# Reshaping a minibinder for an MBL fold metallo-hydrolase

The target is an MBL fold metallo-hydrolase from Actinomycetes.

Target sequence: MLNEVADGVWVRQSGWVWSNTTVIRADHGLVVVDPGIEGAELDALADDLDRLGEPVVAGFCTHPHWDHLLWHPRFGDVPRYATAACAQVAGEVRERAQAMAAETAEDVPLDLVALLTPLPCGGGAPPGGGVAH

Starting binder: SNYSASFLRDDPDRGVLVFQVSDENGRVIMTAVDKEKDGRFQTRAFPGRASEEEIEEAIEEMQ

This is the structural model for those sequences.
Amino acid sequence: MLNEVADGVWVRQSGWVWSNTTVIRADHGLVVVDPGIEGAELDALADDLDRLGEPVVAGFCTHPHWDHLLWHPRFGDVPRYATAACAQVAGEVRERAQAMAAETAEDVPLDLVALLTPLPCGGGAPPGGGVAH
Amino acid sequence: SNYSASFLRDDPDRGVLVFQVSDENGRVIMTAVDKEKDGRFQTRAFPGRASEEEIEEAIEEMQ
């Protein structure tokens, strides 16, 4: 269940300090960050997103572990962004992430696992080396 | 919709990476604080820009 923690910001309620899923209202709709682990949980998230009444326009993945590489058709056919470093690792681990999802979670669309769009580097900041994941 | 990332902080000694995501108009829509410790990874996202104080508080809370 999503819990509003600030205007236009929702988190999955369990462990709110250490939340795995964040939803942010942007100008064009909702951005979904790290949407969850299993099919039933993803379906429940989709129900909550429908209740907010705005379309999902993008996803974002913060790190390339199998339980953060999931998506669901109910969230829409939209780009799922990550830093270039995260997207590179996600591509390298995709088959392992699919295997972990298949063994651990029910009804997860395996063909959507780890399909990320790397963000282009913006100006003004050094390229990130990043923390290994 | 095209997004871009810019990095505010890359501190490998603390295992911390802070970056912002901007939309096509340059508006910052999210600030993310990633922290790695002992092979474990934690992330906290803020809507829009986050102040230096908010970032440091998040880093301390993610210990």
């Amino acid at each position: 269940m999503l819990n509003e923690v600030a205007d236009g910001v929702w988190v999955r309620q369990s462990g709110w300090v250490w939340s795995n899923t964040t939803v942010i209202r942007a100008d064009h709709g909702l951005v979904v960050v790290d949407p969850g682990i299993e099919g039933a949980e993803l379906d429940a998230l989709a129900d909550d997103l429908d209740r907010l009444g705005e379309p999902v326009v993008a996803g974002f993945c913060t790190h390339p572990h199998w339980d953060h590489l999931l998506w669901h058709p109910r969230f829409g056919d939209v780009p799922r962004y990550a830093t270039a470093a995260c997207a590179q690792v996600a591509g390298e681990v995709r088959e392992r992430a699919q295997a972990m999802a298949a063994e651990t979670a029910e009804d997860v669309p395996l063909d959507l696992v780890a399909l990320l769009t790397p963000l282009p580097c913006g100006g003004g900041a050094p390229p990130g080396g990043g923390v290994a994941h | 919709s095209n997004y871009s990332a810019s990095f505010l902080r890359d501190d490998p000694d603390r295992g911390v990476l802070v970056f912002q995501v901007s939309d096509e108009n340059g508006r910052v829509i999210m600030t993310a604080v990633d922290k790695e410790k002992d092979g474990r990874f934690q992330t906290r996202a803020f809507p829009g820009r986050a102040s230096e104080e908010e970032i440091e508080e998040a880093i301390e809370e993610m210990q």

Every structure and change in binding here comes from prediction, not experiment.

## Trial 1

What happens when the binder takes Ser1Leu/Met30Phe, at its tip and in strand 3? The starting design cannot be placed reliably, so the old contacts are unknown.

The variant ranks better, and both swaps carry forward. Leu1 meets target His28 and Val57, while Phe30 settles against Ile24, Val33 and Phe60. An aromatic ring plausibly suits that greasy patch, though either swap could be responsible.

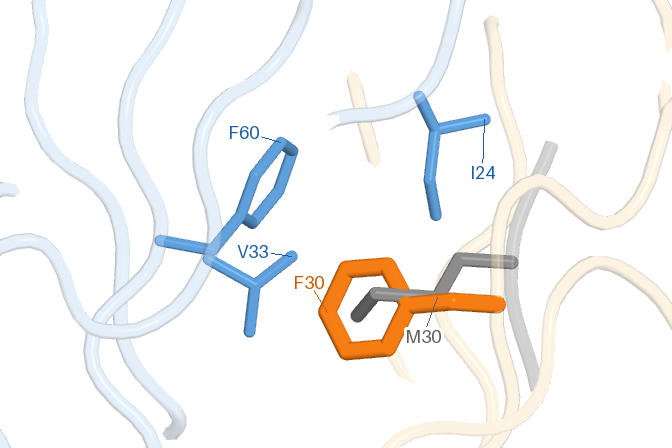
Met30Phe, with the old side chain gray, the new one orange, and target Ile24, Val33 and Phe60 blue. These views use one predicted model apiece and draw its polar contacts as dashes; the text follows the consensus of the predictions, so the two can differ.

## Trial 2

Binder Tyr3, in strand 1, lies against target Ala58, Phe60 and Tyr81. What does Tyr3Met do?

It ranks worse than the best design so far. Met3 keeps Tyr81 and reaches target Val31 but leaves Ala58 and Phe60, and binder Ala5 loses a backbone hydrogen bond to target Pro120. The flat ring may brace this strand better than a flexible chain.

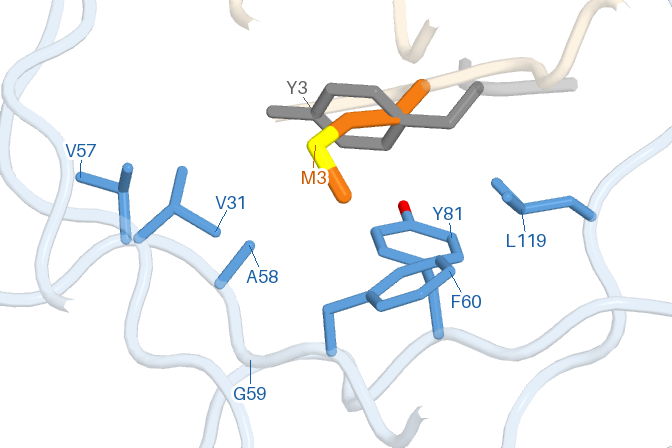
Tyr3Met beside target Val31, Ala58, Phe60 and Tyr81.

## Trial 3

How about Phe7Tyr/Asp10Glu/Ser22Ala/Ala32Val? Binder Phe7 rests on target Thr83, Asp10 and Ala32 graze target His133 and Thr62 respectively, and Ser22 has no lasting partner.

The set ranks worse. Tyr7 spreads onto the target loop around Pro126, Glu10 meets Pro127 and Val32 presses on Thr62. However, binder Ala5 leaves target Leu119 and binder Thr43 loses its hydrogen bond to His63, perhaps outweighing those gains.

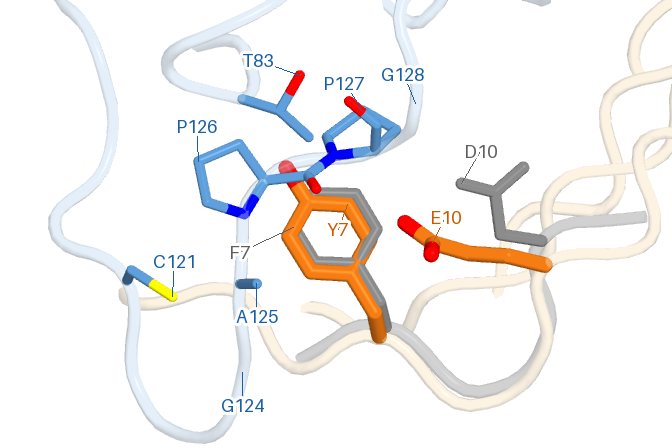
Phe7Tyr/Asp10Glu near target Thr83, Cys121, Pro126 and Pro127.

## Trial 4

Binder Ala5 touches target Leu119 and makes backbone hydrogen bonds to Pro120 and Gly122, while binder Phe30 covers the greasy patch. Where does Ala5Ile/Phe30Tyr land?

It ranks far worse, with no dependable binding position. Isoleucine may crowd the paired backbones, or the tyrosine hydroxyl may be buried without a partner.

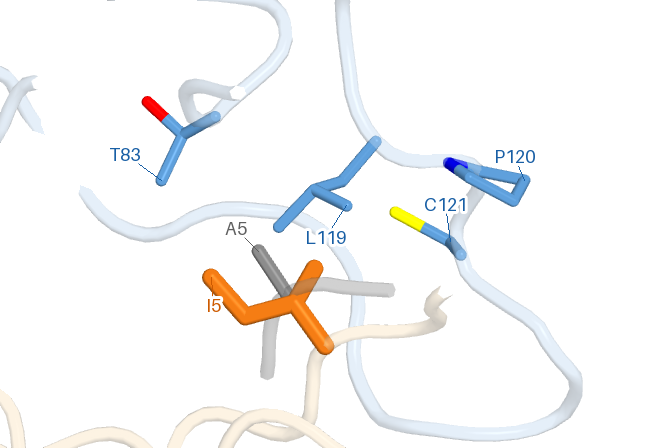
Ala5Ile with target Thr83, Leu119, Pro120 and Cys121.

## Trial 5

What follows from Ala45Ser, where the binder's strand 4 sets a methyl group against target Thr22?

The design ranks far worse and no longer docks convincingly. Since only a hydroxyl is added, this spot appears to want a nonpolar side chain.

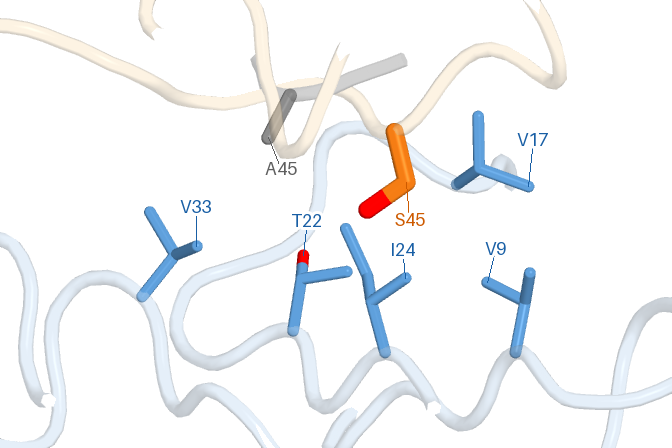
Ala45Ser laid onto the earlier design's pose, near target Thr22, Ile24 and Val33.

## Trial 6

How does Phe19Leu/Phe30Trp/Ala45Val/Phe46Leu fare? In the binder, Phe19 contacts target Thr62 and Thr83, Phe30 the greasy patch, and Ala45 target Thr22, while Phe46 has no regular contact.

It ranks worse, and its placement is uncertain. Tryptophan might be too large, or the Phe19 ring might be missed, but no single swap can be blamed.

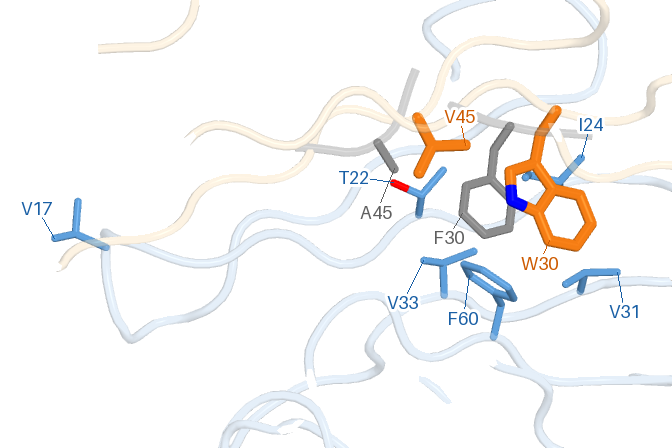
Phe30Trp/Ala45Val with target Thr22, Ile24, Val33 and Phe60.

## Trial 7

Binder Leu8 has no lasting contact, whereas Phe30 sits on target Ile24, Val33 and Phe60. What comes of Leu8Met/Phe30Tyr?

The pair ranks far worse, leaving no trustworthy pose. Both variants with Tyr30 have now fallen sharply, which suggests, without isolating it, that this patch rejects a hydroxyl.

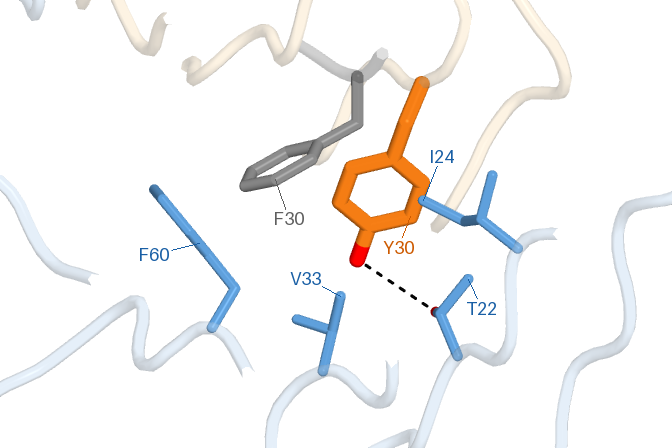
Phe30Tyr with target Thr22, Ile24, Val33 and Phe60.

## Trial 8

What does Ala45Val do alone, at the binder's contact with target Thr22?

It ranks better and joins the best design so far. Val45 still touches Thr22, and its branched hydrocarbon probably fills the space more fully. The gain comes despite a lost hydrogen bond between binder Thr43 and target Thr62.

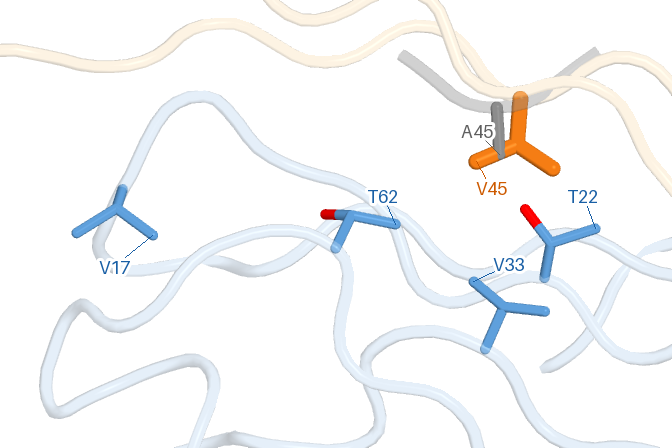
Ala45Val among target Val17, Thr22, Val33 and Thr62.

## Trial 9

Where does Leu1Val/Arg27Lys/Ala32Ser/Pro47Ile lead? Binder Leu1 touches target His28, Arg27 forms a salt bridge with target Asp27, Ala32 skims target Thr62, and Pro47 rests on target Val9.

The result ranks worse. Those contacts persist and Ile47 adds target Ile24, while binder Gln42 leaves target Trp18. The contacts do not clearly explain the drop.

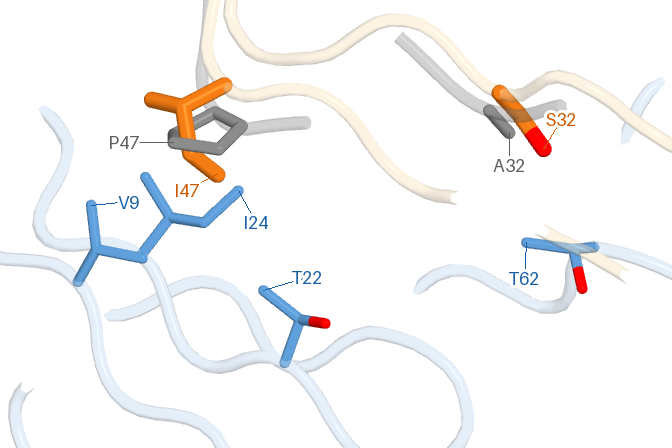
Pro47Ile/Ala32Ser near target Val9, Thr22, Ile24 and Thr62.

## Trial 10

Binder Tyr3 lies on target Ala58, Phe60 and Tyr81, and binder Val45 on Thr22. What is the effect of Tyr3Trp/Val45Asn?

This design ranks far worse. Trp3 trades target Phe60 for Val31 and Leu119, and Asn45 only brushes Thr22 and Val33. As with serine, polarity at position 45 is a likely cost, though the larger ring may contribute.

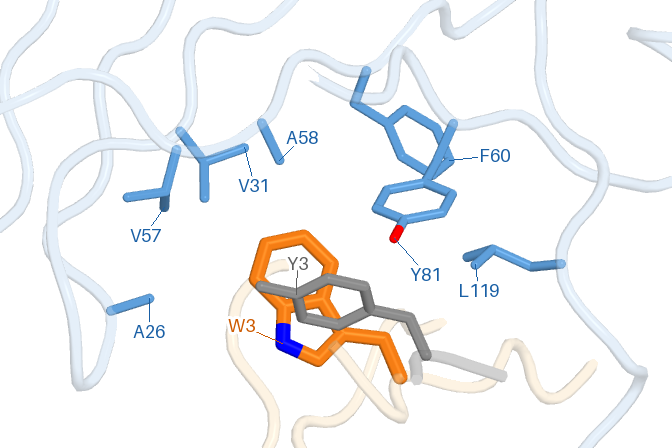
Tyr3Trp among target Val31, Ala58, Phe60, Tyr81 and Leu119.

## Trial 11

What about Leu1Ser/Ala5Val? Binder Leu1 contacts target His28, and Ala5 sits on target Leu119 where the backbones pair.

The design ranks better, so both swaps stay. The restored Ser1 meets target Pro120, and Val5 keeps alanine's contacts. Binder Ser6 now touches target Gly123, while Phe7 gains a backbone hydrogen bond to that glycine and contact with Ala125. Longer backbone pairing may explain the gain.

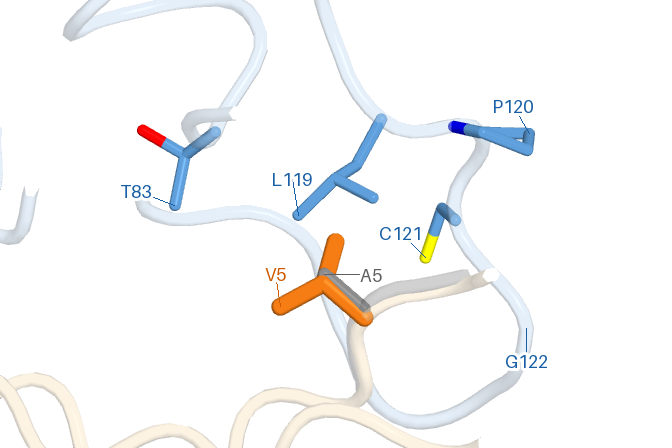
Ala5Val beside target Leu119, Pro120, Cys121 and Gly122.

## Trial 12

Binder Phe19, in strand 2, spans target Thr62 and Thr83. How does Phe19Gln compare?

It ranks worse. Gln19 hydrogen-bonds to the Thr62 backbone but gives up the ring's packing, and strand 1 loses contacts with target Pro120, Cys121 and Gly123. The polar bond apparently cannot replace a broad nonpolar surface.

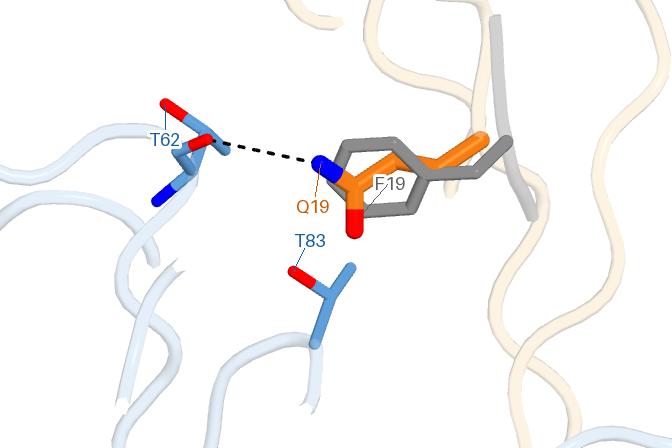
Phe19Gln with target Thr62 and Thr83.

## Trial 13

What does Asp34Val/Phe41Tyr bring? Binder Asp34 grazes target Thr62 and His63, and Phe41 leans on target His63 and His65.

The ranking is essentially unchanged, and the pair is set aside. Tyr41 adds target Pro64 and a hydrogen bond to the Ala132 backbone, while Val34 makes only glancing contact. The new bond may merely replace one to water.

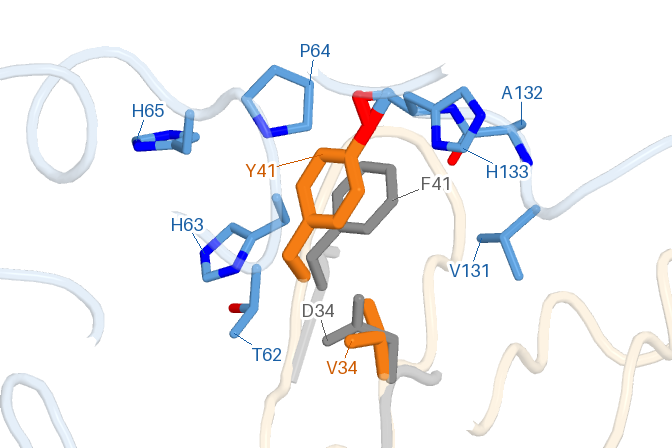
Asp34Val/Phe41Tyr near target Thr62, His63, Pro64, His65 and Ala132.

## Trial 14

How does Phe7Val/Leu17Val/Ala32Asn/Asp34His turn out? Binder Phe7 nestles between target Thr83 and the loop from Cys121 to Pro127, and binder Leu17 touches Pro127. Binder Ala32 and Asp34 skim target Thr62, the latter also His63.

It ranks far worse, and the binder shifts. Asn32 and His34 settle on Thr62 and His63, but neither valine holds the target. Shortening those hydrophobic side chains probably releases the loop.

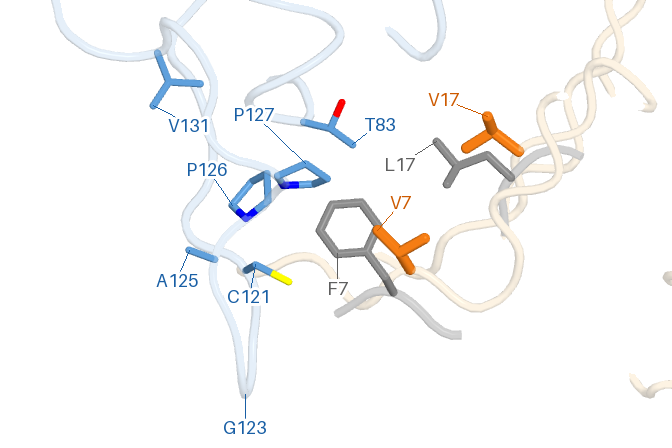
Phe7Val/Leu17Val near target Thr83, Cys121, Pro126 and Pro127.

## Trial 15

What happens with Arg27Lys/Asp34Val/Phe41Tyr/Thr43Ser? Binder Arg27 pairs with target Asp27, and binder Asp34 and Phe41 lie by target His63. Binder Thr43 hydrogen-bonds to that histidine and touches Thr62.

The combination ranks better, and all four swaps are kept. Lys27 preserves the salt bridge, Tyr41 covers target His63 and Pro64, and Ser43 hydrogen-bonds to Thr62, against which binder Ala32 and Val34 now pack. Binder Gln42 and Glu61 reach target Trp18. Because Asp34Val/Phe41Tyr alone was neutral, Lys27 or Ser43 seems to tip the balance, perhaps with the smaller serine letting the sheet sit closer.

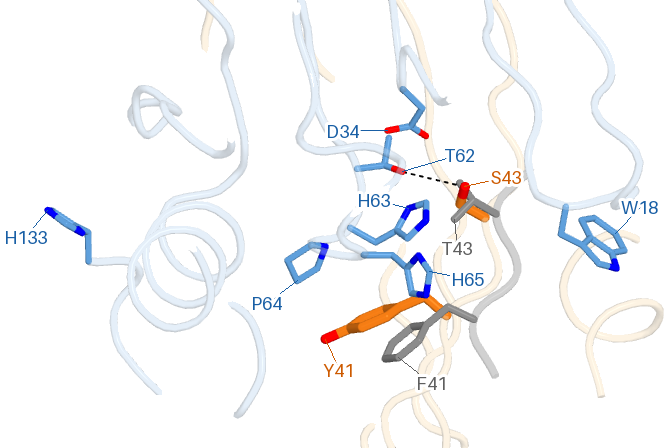
Phe41Tyr/Thr43Ser near target Trp18, Thr62, His63 and Pro64.

## Trial 16

Binder Glu60, on the helix, has no consistent target partner. What does reversing its charge with Glu60Arg do?

The ranking hardly moves, and the swap is dropped. Arg60 finds no partner either, which probably explains the indifference.

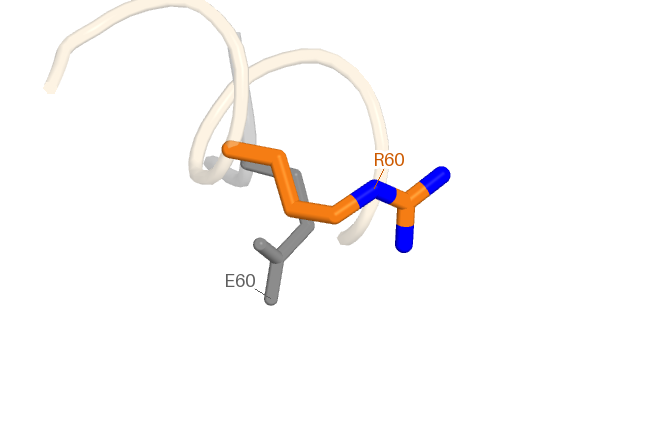
Glu60Arg, with no target residue close enough to draw.

## Trial 17

Binder Asp23 sits near the like charge of target Asp27, and binder Arg44 lies on Trp18. How does Asp23Gly/Arg44His rank?

It comes out about level and is not adopted. Neither new residue holds the target, and binder Glu24 now approaches Asp27 while hydrogen-bonding to target His28. The repulsion may simply have moved, with other gains and losses cancelling.

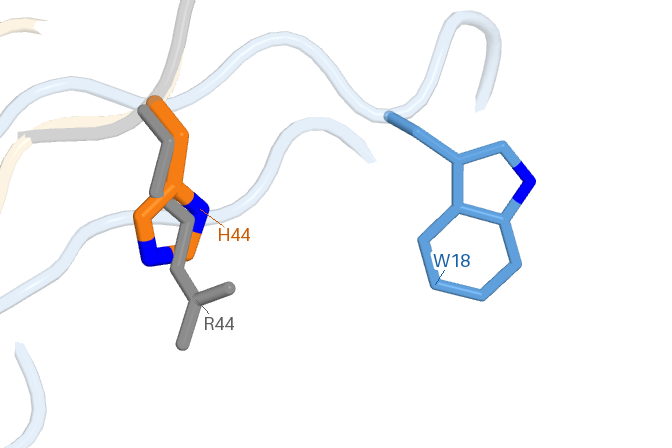
Arg44His beside target Trp18.

## What this target wants

The best design overall comes from trial 15 and ranks far better than the start, with a confidently predicted interface. It carries Ala5Val/Arg27Lys/Met30Phe/Asp34Val/Phe41Tyr/Thr43Ser/Ala45Val.

Final binder: SNYSVSFLRDDPDRGVLVFQVSDENGKVIFTAVVKEKDGRYQSRVFPGRASEEEIEEAIEEMQ

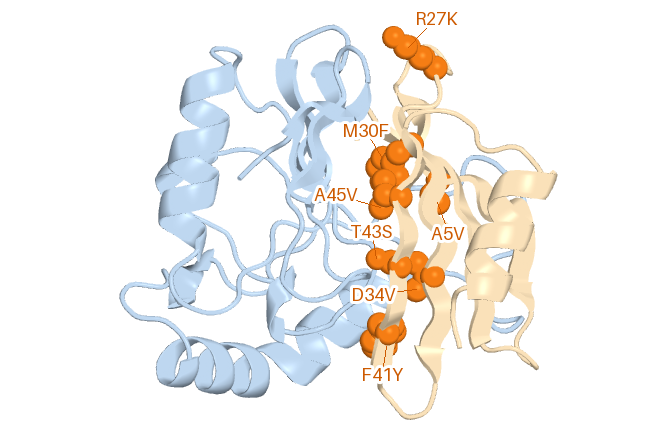
The final complex, with the target pale blue, the binder pale orange and side chains that differ from the start as orange spheres.

The predictions favor a largely nonpolar sheet face, with binder Phe30 on target Val33 and Phe60, and binder Val45 on Thr22 and Val33. They favor rings around it: binder Tyr3 against target Phe60 and Tyr81, Phe19 across target Thr62 and Thr83, and Phe7 against the target's Pro126 loop. Compact Val5 suits backbone pairing with target Pro120 and Gly122. At the edges, binder Lys27 opposite target Asp27 is favored together with binder Val34, Tyr41 and Ser43 around target Thr62 and His63.

The predictions disfavor polar side chains at binder position 45 and loss of the rings at 3 and 19. Combined swaps also cast doubt on a hydroxyl or larger ring at 30 and shorter side chains at 7 and 17. Extra contacts appear to offer little when they cost existing packing or backbone pairing.